The target was an S24 family peptidase from Pasteurella multocida.

Target sequence: NGEEDGGYFHIASDMLPHDIDTANLLAYLHLGDSMNPLFQDNDVLLINKLDKEIKMDFPFLLEFSGYSGVKKVSRNDFSNEYIIHSENKDFLPIYKPQNEVTIIGRVIWCSRFI

Starting binder sequence: MEEEKAEFILKGPPNVSDKEFYEYMKEMLKMLEEFIKEQEKKGKVVYQYNIGAYEDEDGYLIIKGRAYIKDKNQ

In silico complex, binder last:
């Protein structure tokens, strides 16, 4: 809760589902080039904290081993791991046991200032 | 009323997979990038754009893009 004071952000509600619960939305400033070209440095992303269901290659806000950020995530059911990888192919995948990763929510919206 | 803007909509099938979803997101990004280039040829600047995605009441994927535009020398 104390981390939202620096991110003032106006949501265009007509671009979101009619009955979305905005109390469970989190605005997140994306930094770096790991998700290029899908998400670029300084994009503001909207995270739905109620949607944590991991499906193939979907971007989520997540945390592990002191890292916090947006990555694409898929499951390896044979090894009980998440495969954490970037849209930018210059970044190598990271494999983590599922119990070492916190999934915060699904990315549902992107705002980009030019 | 204040701001010049352009809107873009893509409608995908129902029950789209995550892979399909991101292909549609990439298509919207491509449309917006092309739009930005066309505006620059007209002496205009896109200074912000947004992309949102959701399922409509019938389960179809809706992706909306919105670009905000100003004259380059303003």
């Amino acid at each position: 809760n104390g981390e939202e004071d620096g991110g003032y952000f106006h949501i265009a509600s007509d671009m979101l589902p009619h009955d979305i619960d905005t109390a469970n939305l989190l605005a997140y400033l994306h930094l770096g080039d790991s998700m290029n070209p899908l998400f670029q440095d300084n994009d503001v992303l909207l995270i739905n904290k109620l949607d944590k269901e991991i499906k193939m290659d979907f971007p989520f806000l997540l945390e592990f081993s002191g890292y916090s950020g947006v990555k694409k995530v898929s499951r390896n059911d044979f090894s009980n791991e998440y495969i954490i990888h970037s849209e930018n192919k210059d970044f190598l995948p990271i494999y983590k046991p599922q119990n070492e990763v916190t999934i915060i929510g699904r990315v549902i919206w992107c705002s980009r200032f030019i | 009323m204040e701001e010049e803007k352009a809107e873009f909509i893509l409608k995908g099938p129902p029950n789209v997979s995550d892979k399909e979803f991101y292909e549609y997101m990439k298509e919207m990004l491509k449309m917006l990038e092309e739009f930005i280039k066309e505006q620059e040829k007209k002496g205009k600047v896109v200074y912000q754009y947004n992309i949102g995605a959701y399922e409509d009441e019938d389960g179809y994927l809706i992706i909306k893009g919105r670009a905000y535009i100003k004259d380059k020398n303003q």

Every structure and every effect on binding described here is a computational prediction, based on how a model judged the interface, and none was measured.

The first step tried E33Q in the binder's first helix and I51M in its second strand. The starting design had no reliable placement on the target, so neither old residue had known contacts. Binding held roughly steady, per the model. The variant could not be placed either, and the starting design remained the baseline.

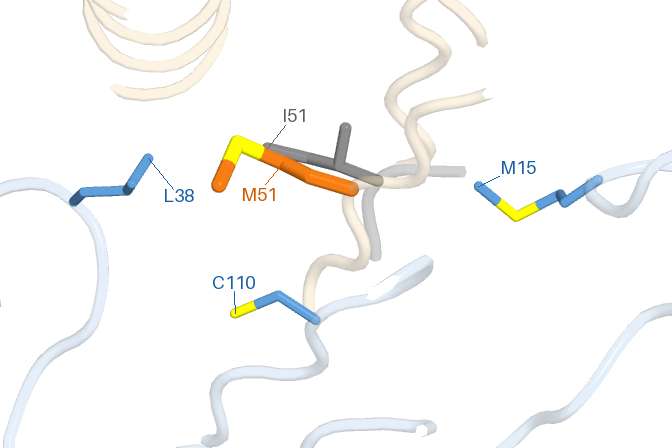
I51M near target M15, L38 and C110, with the old side chain gray, the new one orange and target residues blue. Here and below, any dashes link polar atoms that lie close in one sampled model; some don't hold up in repeat predictions, and the text doesn't count them.

Y49Q and Y54F changed two second-strand tyrosines, again without known contacts. In this model, they appeared to leave the binder better at binding the target, and both were kept. The complex now had a defined arrangement. Q49 made a backbone-to-backbone hydrogen bond with target R112 and rested against R112 and I114, while F54 lay against target L16, P17 and I108. That greasy patch plausibly suited a ring without a hydroxyl, though neither edit was tested alone.

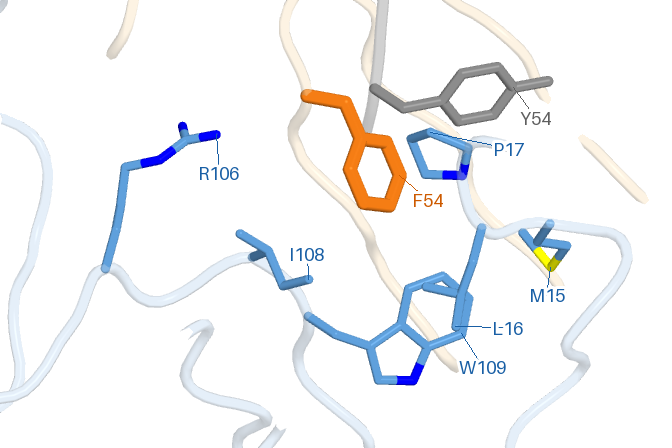
Y54F with target M15, L16, P17, R106, I108 and W109.

Q48M replaced a second-strand glutamine that lay against target H10 and F113. It left the predicted hold on the target far looser than the baseline's, and was discarded. The model could no longer place the binder with confidence. Methionine is similar in length but lacks the amide, so this spot may have needed a polar group.

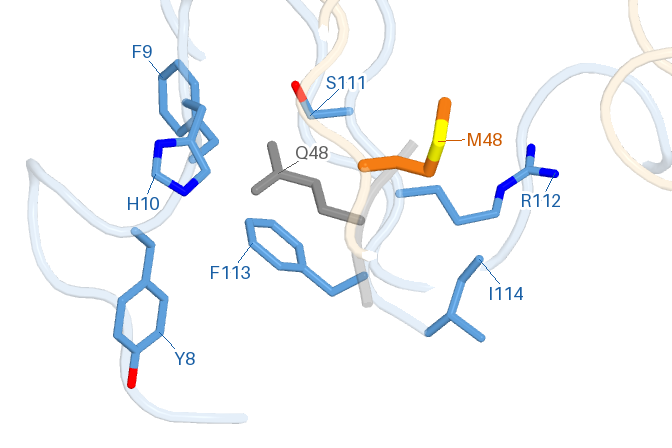
Q48M laid onto the earlier design's pose, near target H10, S111 and F113.

Q48D changed the same glutamine, alongside N50L. N50 had touched target W109 and S111 and hydrogen-bonded to S111 and the backbone of H10. Upon these edits, the modelled complex formed far less readily, and the baseline stood. Again no dependable placement emerged. Leucine cannot make asparagine's side-chain hydrogen bonds, and aspartate is shorter than glutamine and charged, so either could have been responsible.

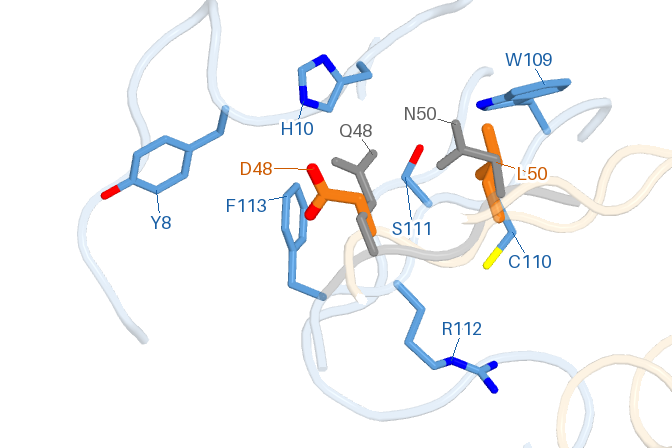
N50L and Q48D laid onto the earlier design's pose, near target H10, W109, S111 and F113.

The next step tried F21E in the first helix, where phenylalanine touched target F58 and P59, and Q49Y, restoring the tyrosine beside target R112 and I114. Binding rose sharply, per the model, and this became the baseline. E21 still touched F58 and formed a salt bridge with target R106, while Y49 kept glutamine's contacts and added a hydrogen bond to R112. Elsewhere, binder D18 also paired with R106, binder K19 met target D57, and binder Y22 hydrogen-bonded to target E87. Two acids around one arginine may have anchored the helix, but the edits shared the credit.

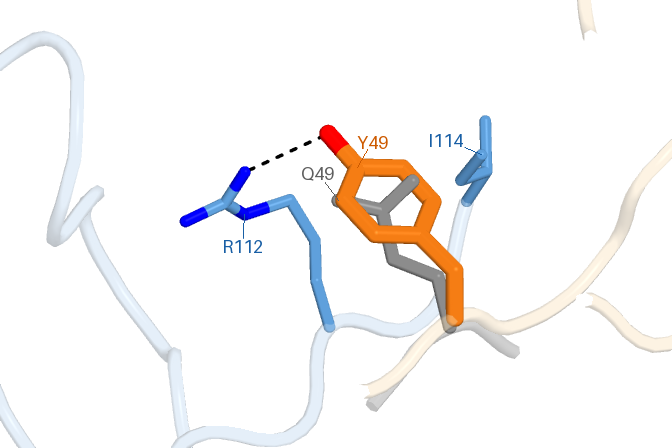
Q49Y with target R112 and I114.

V46P and A53V both fell in the second strand. V46 only grazed target I114, and A53 made a backbone hydrogen bond with target I108. In this model, the pair appeared to leave the binder much worse at binding, and it was dropped. P46 still grazed I114, and V53 kept the bond and added packing against I108. Despite gains elsewhere, binder K19, K26 and L29 lost contacts with target D57, L38 and P37, respectively. Proline lacks a backbone NH and often distorts strands, which made it a plausible cause.

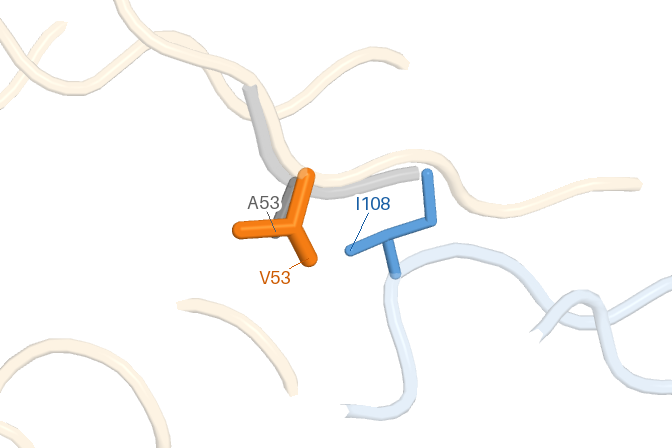
A53V with target I108.

Y22S and L29E changed the first helix. Y22 lay against target L38, F58, P59, K72 and E87, hydrogen-bonding to the last, and L29 covered target P37 and L38. The edits left the predicted hold far looser, so neither was kept. S22 only brushed its neighbours, and E29 traded its packing for a salt bridge with target R112. The new charge pair apparently could not make up for so much lost hydrophobic contact.

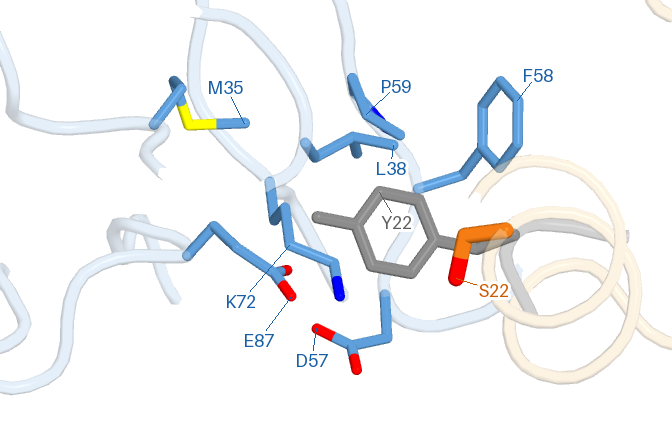
Y22S with target L38, F58, P59, K72 and E87.

Y49F removed the hydroxyl from the tyrosine that touched target R112 and I114 and made both a backbone bond and a second hydrogen bond with R112. Upon this edit, the complex was predicted to form more readily, and the variant became the baseline. F49 kept the backbone bond and the packing but lost the second bond. Binder F54 gained contact with target W109, while binder Q48 and N50 each lost an interaction with target S111. The position seemed to favor a nonpolar side chain over an extra hydrogen bond.

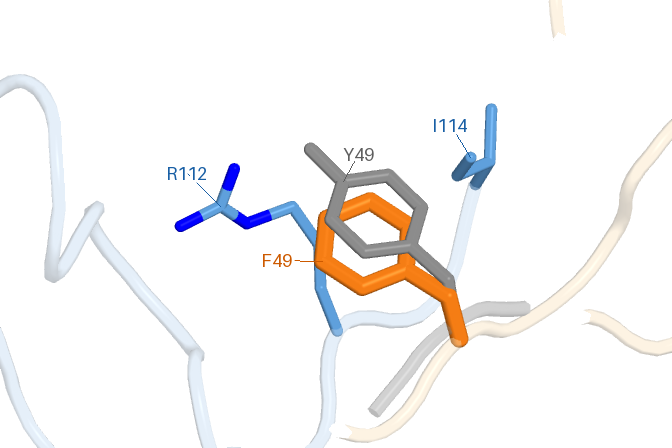
Y49F with target R112 and I114.

Another step tried L29I, at the helix leucine on target P37 and L38, with F54L, at the ring on target L16, P17 and W109. Binding dropped, per the model, and the baseline was retained. I29 made only glancing contacts, and L54 reached target M15 but lost W109. Binder K64 also lost its hydrogen bond to the backbone of M15. Both replacements were hydrophobic, suggesting that shape mattered in at least one of these places.

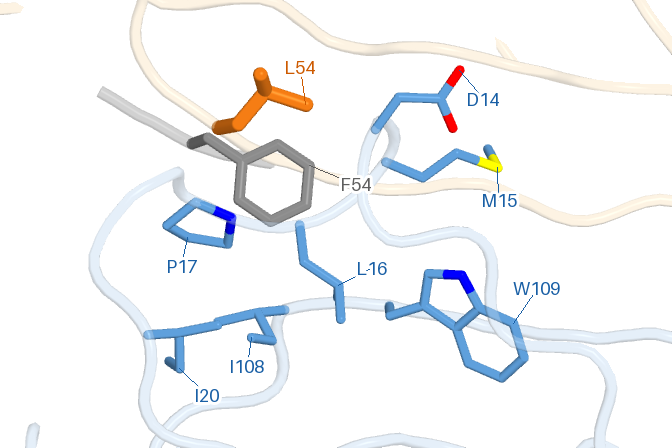
F54L with target M15, L16, P17 and W109.

F49D replaced the ring on target R112 and I114, and K64V replaced a third-strand lysine that touched target M15 and hydrogen-bonded to its backbone. In this model, they appeared to leave the binder far worse at binding, and were set aside. The variant had no trustworthy placement. Aspartate would offer little to a hydrophobic neighbour like I114, and valine could not make lysine's hydrogen bond, so both were suspects.

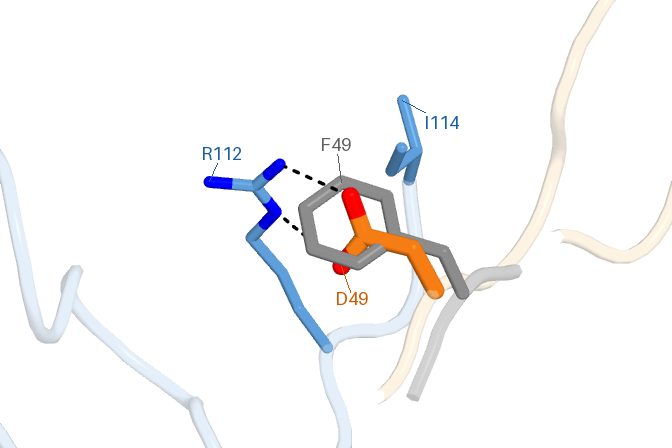
F49D with target R112 and I114.

E3D shortened an acid in a loop near the binder's N-terminus that had no lasting contact with the target. It left the predicted hold about as it was, and the baseline did not change. D3 made no lasting contact either, as might be expected for a conservative swap outside the interface.

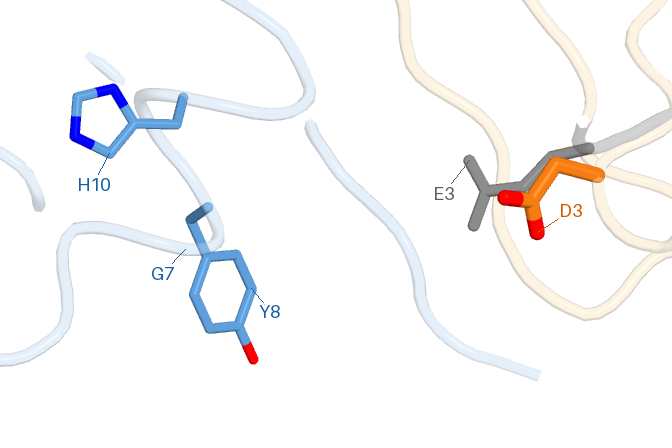
E3D with target G7, Y8 and H10.

M25F changed a helix methionine lying on target L38 and F58, and R66K changed a third-strand arginine that touched target M15 and formed a salt bridge with target D14. Upon these edits, the modelled complex formed much less readily, and both were rejected. K66 kept arginine's contacts. F25 touched L38 and target F39 but no longer F58, and binder L29 came off target P37 and L38. The rigid ring may have displaced the helix, although R66K could not be cleared.

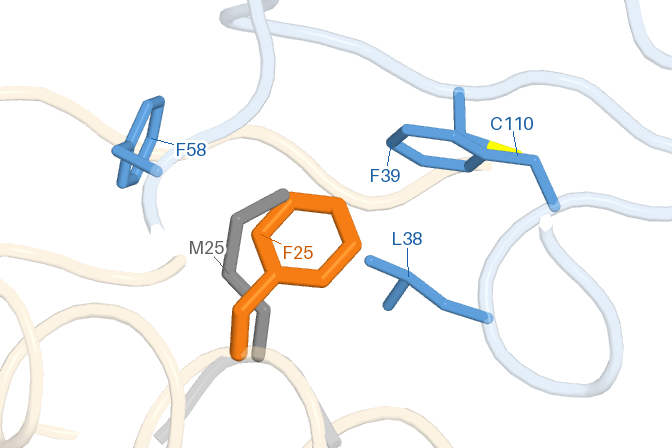
M25F with target L38, F39, F58 and C110.

D18I and Y47I were tried together. D18 touched target K55 and F58 and paired with R106, while second-strand Y47 made a backbone hydrogen bond with target I114. Binding dropped steeply, per the model, and neither edit was carried forward. I47 kept the backbone bond, but I18 lost the salt bridge and lay against target M56 and D57 instead. Removing an acid from beside R106 was a likely contributor.

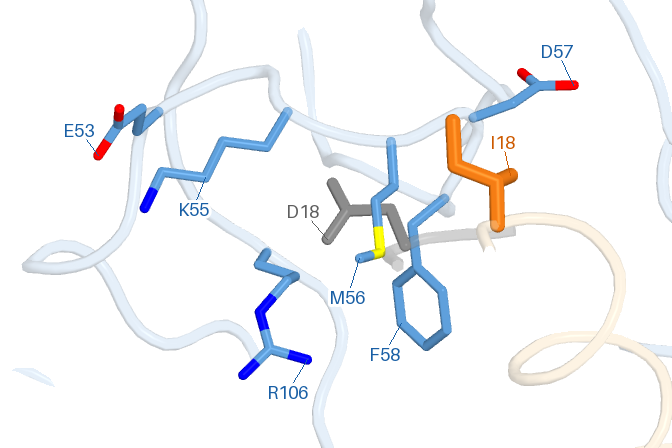
D18I with target K55, M56, D57, F58 and R106.

D18N replaced the same aspartate with its neutral amide, and G65L added a side chain at a third-strand glycine that grazed target M15. In this model, they appeared to leave the binder much worse at binding, so the baseline stayed. N18 kept F58 and made a hydrogen bond to R106 in place of the salt bridge. L65 still only grazed M15, and binder M25 lost its packing on target L38 and F58. The missing charge may have mattered, or leucine may have crowded the binder's own fold.

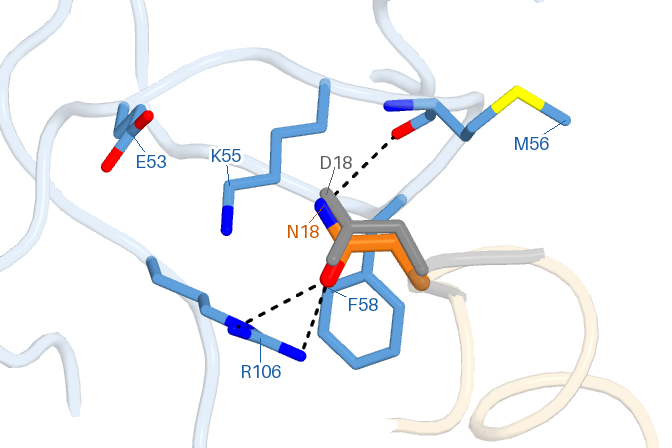
D18N with target K55, F58 and R106.

A53D changed the alanine whose backbone bonded to target I108, and Y68R changed a third-strand tyrosine with no persistent target contact. They left the predicted hold far looser and were discarded. The model found no convincing placement. A charge beside hydrophobic I108 could have been costly, and aspartate is a poor strand former, but Y68R might also have disturbed the fold.

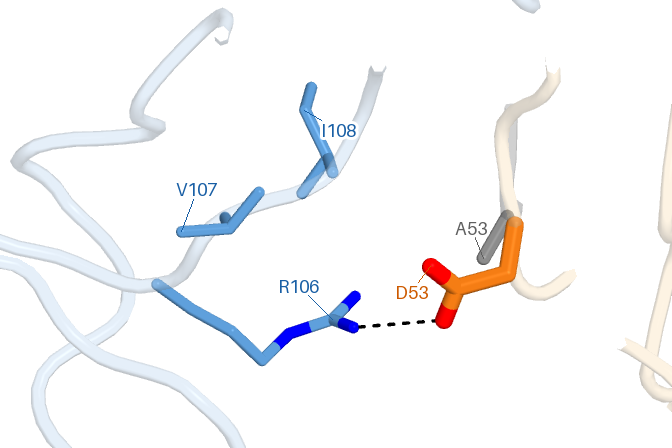
A53D with target R106, V107 and I108.

A53V was then made alone, at that same alanine beside target I108. Upon this edit, the complex was predicted to form about as readily, and alanine was retained. V53 kept the backbone bond and added packing on I108, while binder L29 lost contact with target P37. Valine's tolerance here suggested that V46P had been the main problem in their earlier pairing, although the baseline had since changed at position 49.

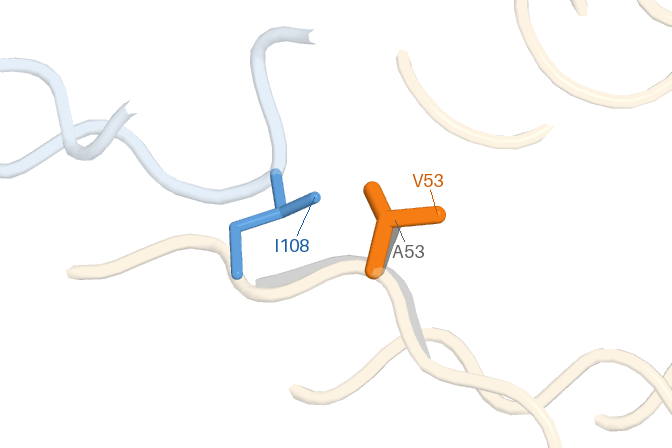
A53V with target I108.

F49M was tried at the ring that touched target R112 and I114. Binding held about steady, per the model, and F49 stayed. M49 kept the backbone bond and the packing on R112, but lost I114. A sizeable nonpolar side chain seemed sufficient, whether aromatic or not.

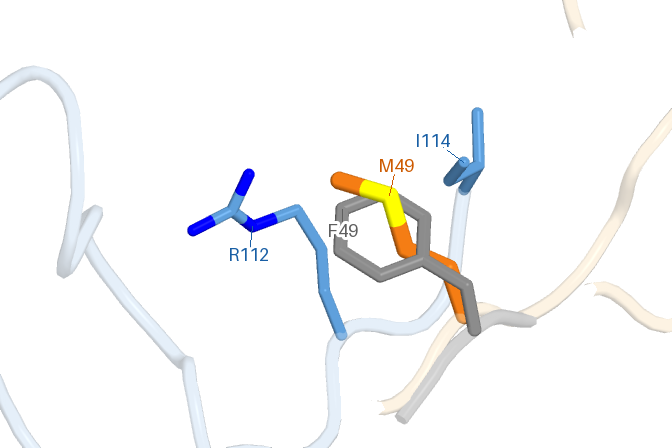
F49M with target R112 and I114.

Y22W enlarged the helix residue that touched target L38, F58, P59, K72 and E87. In this model, it appeared to leave the binder worse at binding, and it was not kept. W22 preserved all those contacts, including the hydrogen bond to E87, and also reached target M35 and F39. The contacts did not explain the loss, though tryptophan may have been too bulky to sit comfortably.

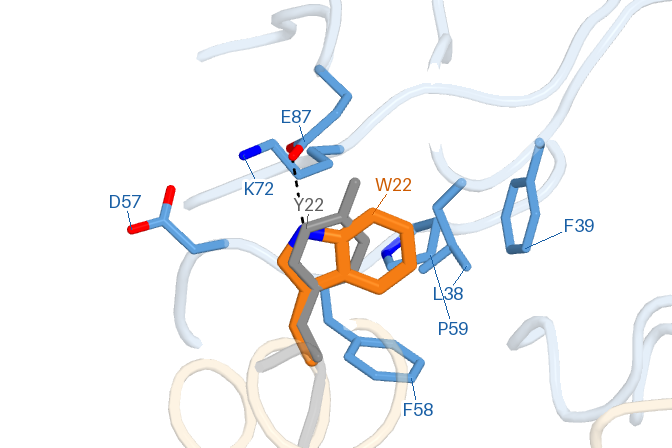
Y22W with target L38, F39, F58, P59, K72 and E87.

Y47H changed the tyrosine whose backbone bonded to target I114, and K64R changed the lysine bonded to the backbone of target M15. They left the predicted hold much looser than the baseline's, and were dropped. H47 kept its backbone bond. R64 still touched M15 but bonded to the backbone of target D14 instead, and binder K19, M25 and L29 each lost a target contact. Those distant losses suggested that the binder had shifted, with no way to tell which edit was responsible.

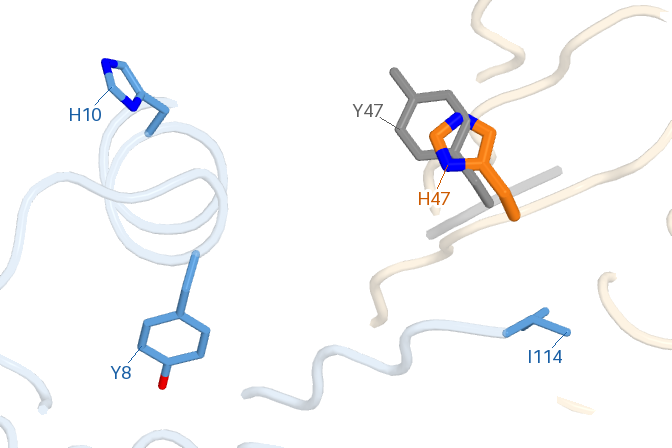
Y47H with target Y8, H10 and I114.

The best design overall was the baseline reached with Y49F. It differed from the start by F21E, Y49F and Y54F, was predicted to bind far better, and had a confidently modelled interface.

Final binder sequence: MEEEKAEFILKGPPNVSDKEEYEYMKEMLKMLEEFIKEQEKKGKVVYQFNIGAFEDEDGYLIIKGRAYIKDKNQ

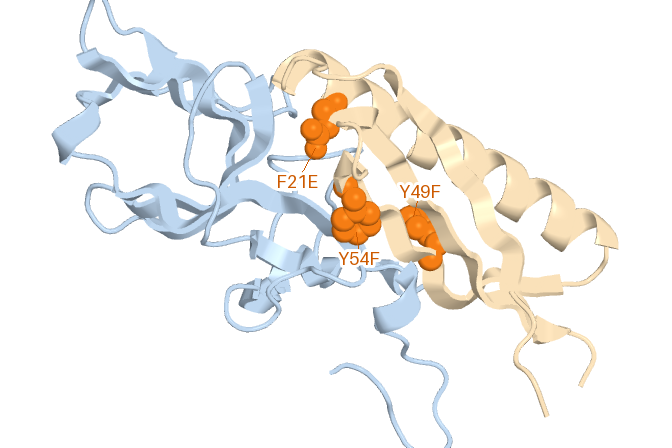
The whole final complex, with the target pale blue, the binder pale orange and side chains that differ from the start as orange spheres.

The predictions favored a binder that paired its second strand with the target's C-terminal strand, through backbone hydrogen bonds from binder positions 47, 49, 51 and 53 to target I114, R112, C110 and I108. Along it, they favored glutamine at 48, phenylalanine or methionine at 49, and alanine or valine at 53. The best design also had asparagine at 50 bonding to target S111 and phenylalanine at 54 on target L16, P17 and W109, with binder K64 and R66 engaging the target's D14 and M15.

On the first helix, the predictions favored acids at 18 and 21 facing target R106, tyrosine at 22 between the target's hydrophobic patch and E87, and methionine at 25 and leucine at 29 over target L38. They argued against methionine at 48 and tryptophan at 22. Less certainly, since these edits came in pairs, they argued against proline at 46, acids at 29, 49 or 53, a small residue at 22, a ring at 25, and losing the charge at 18. Extra contacts alone did not reliably improve predicted binding.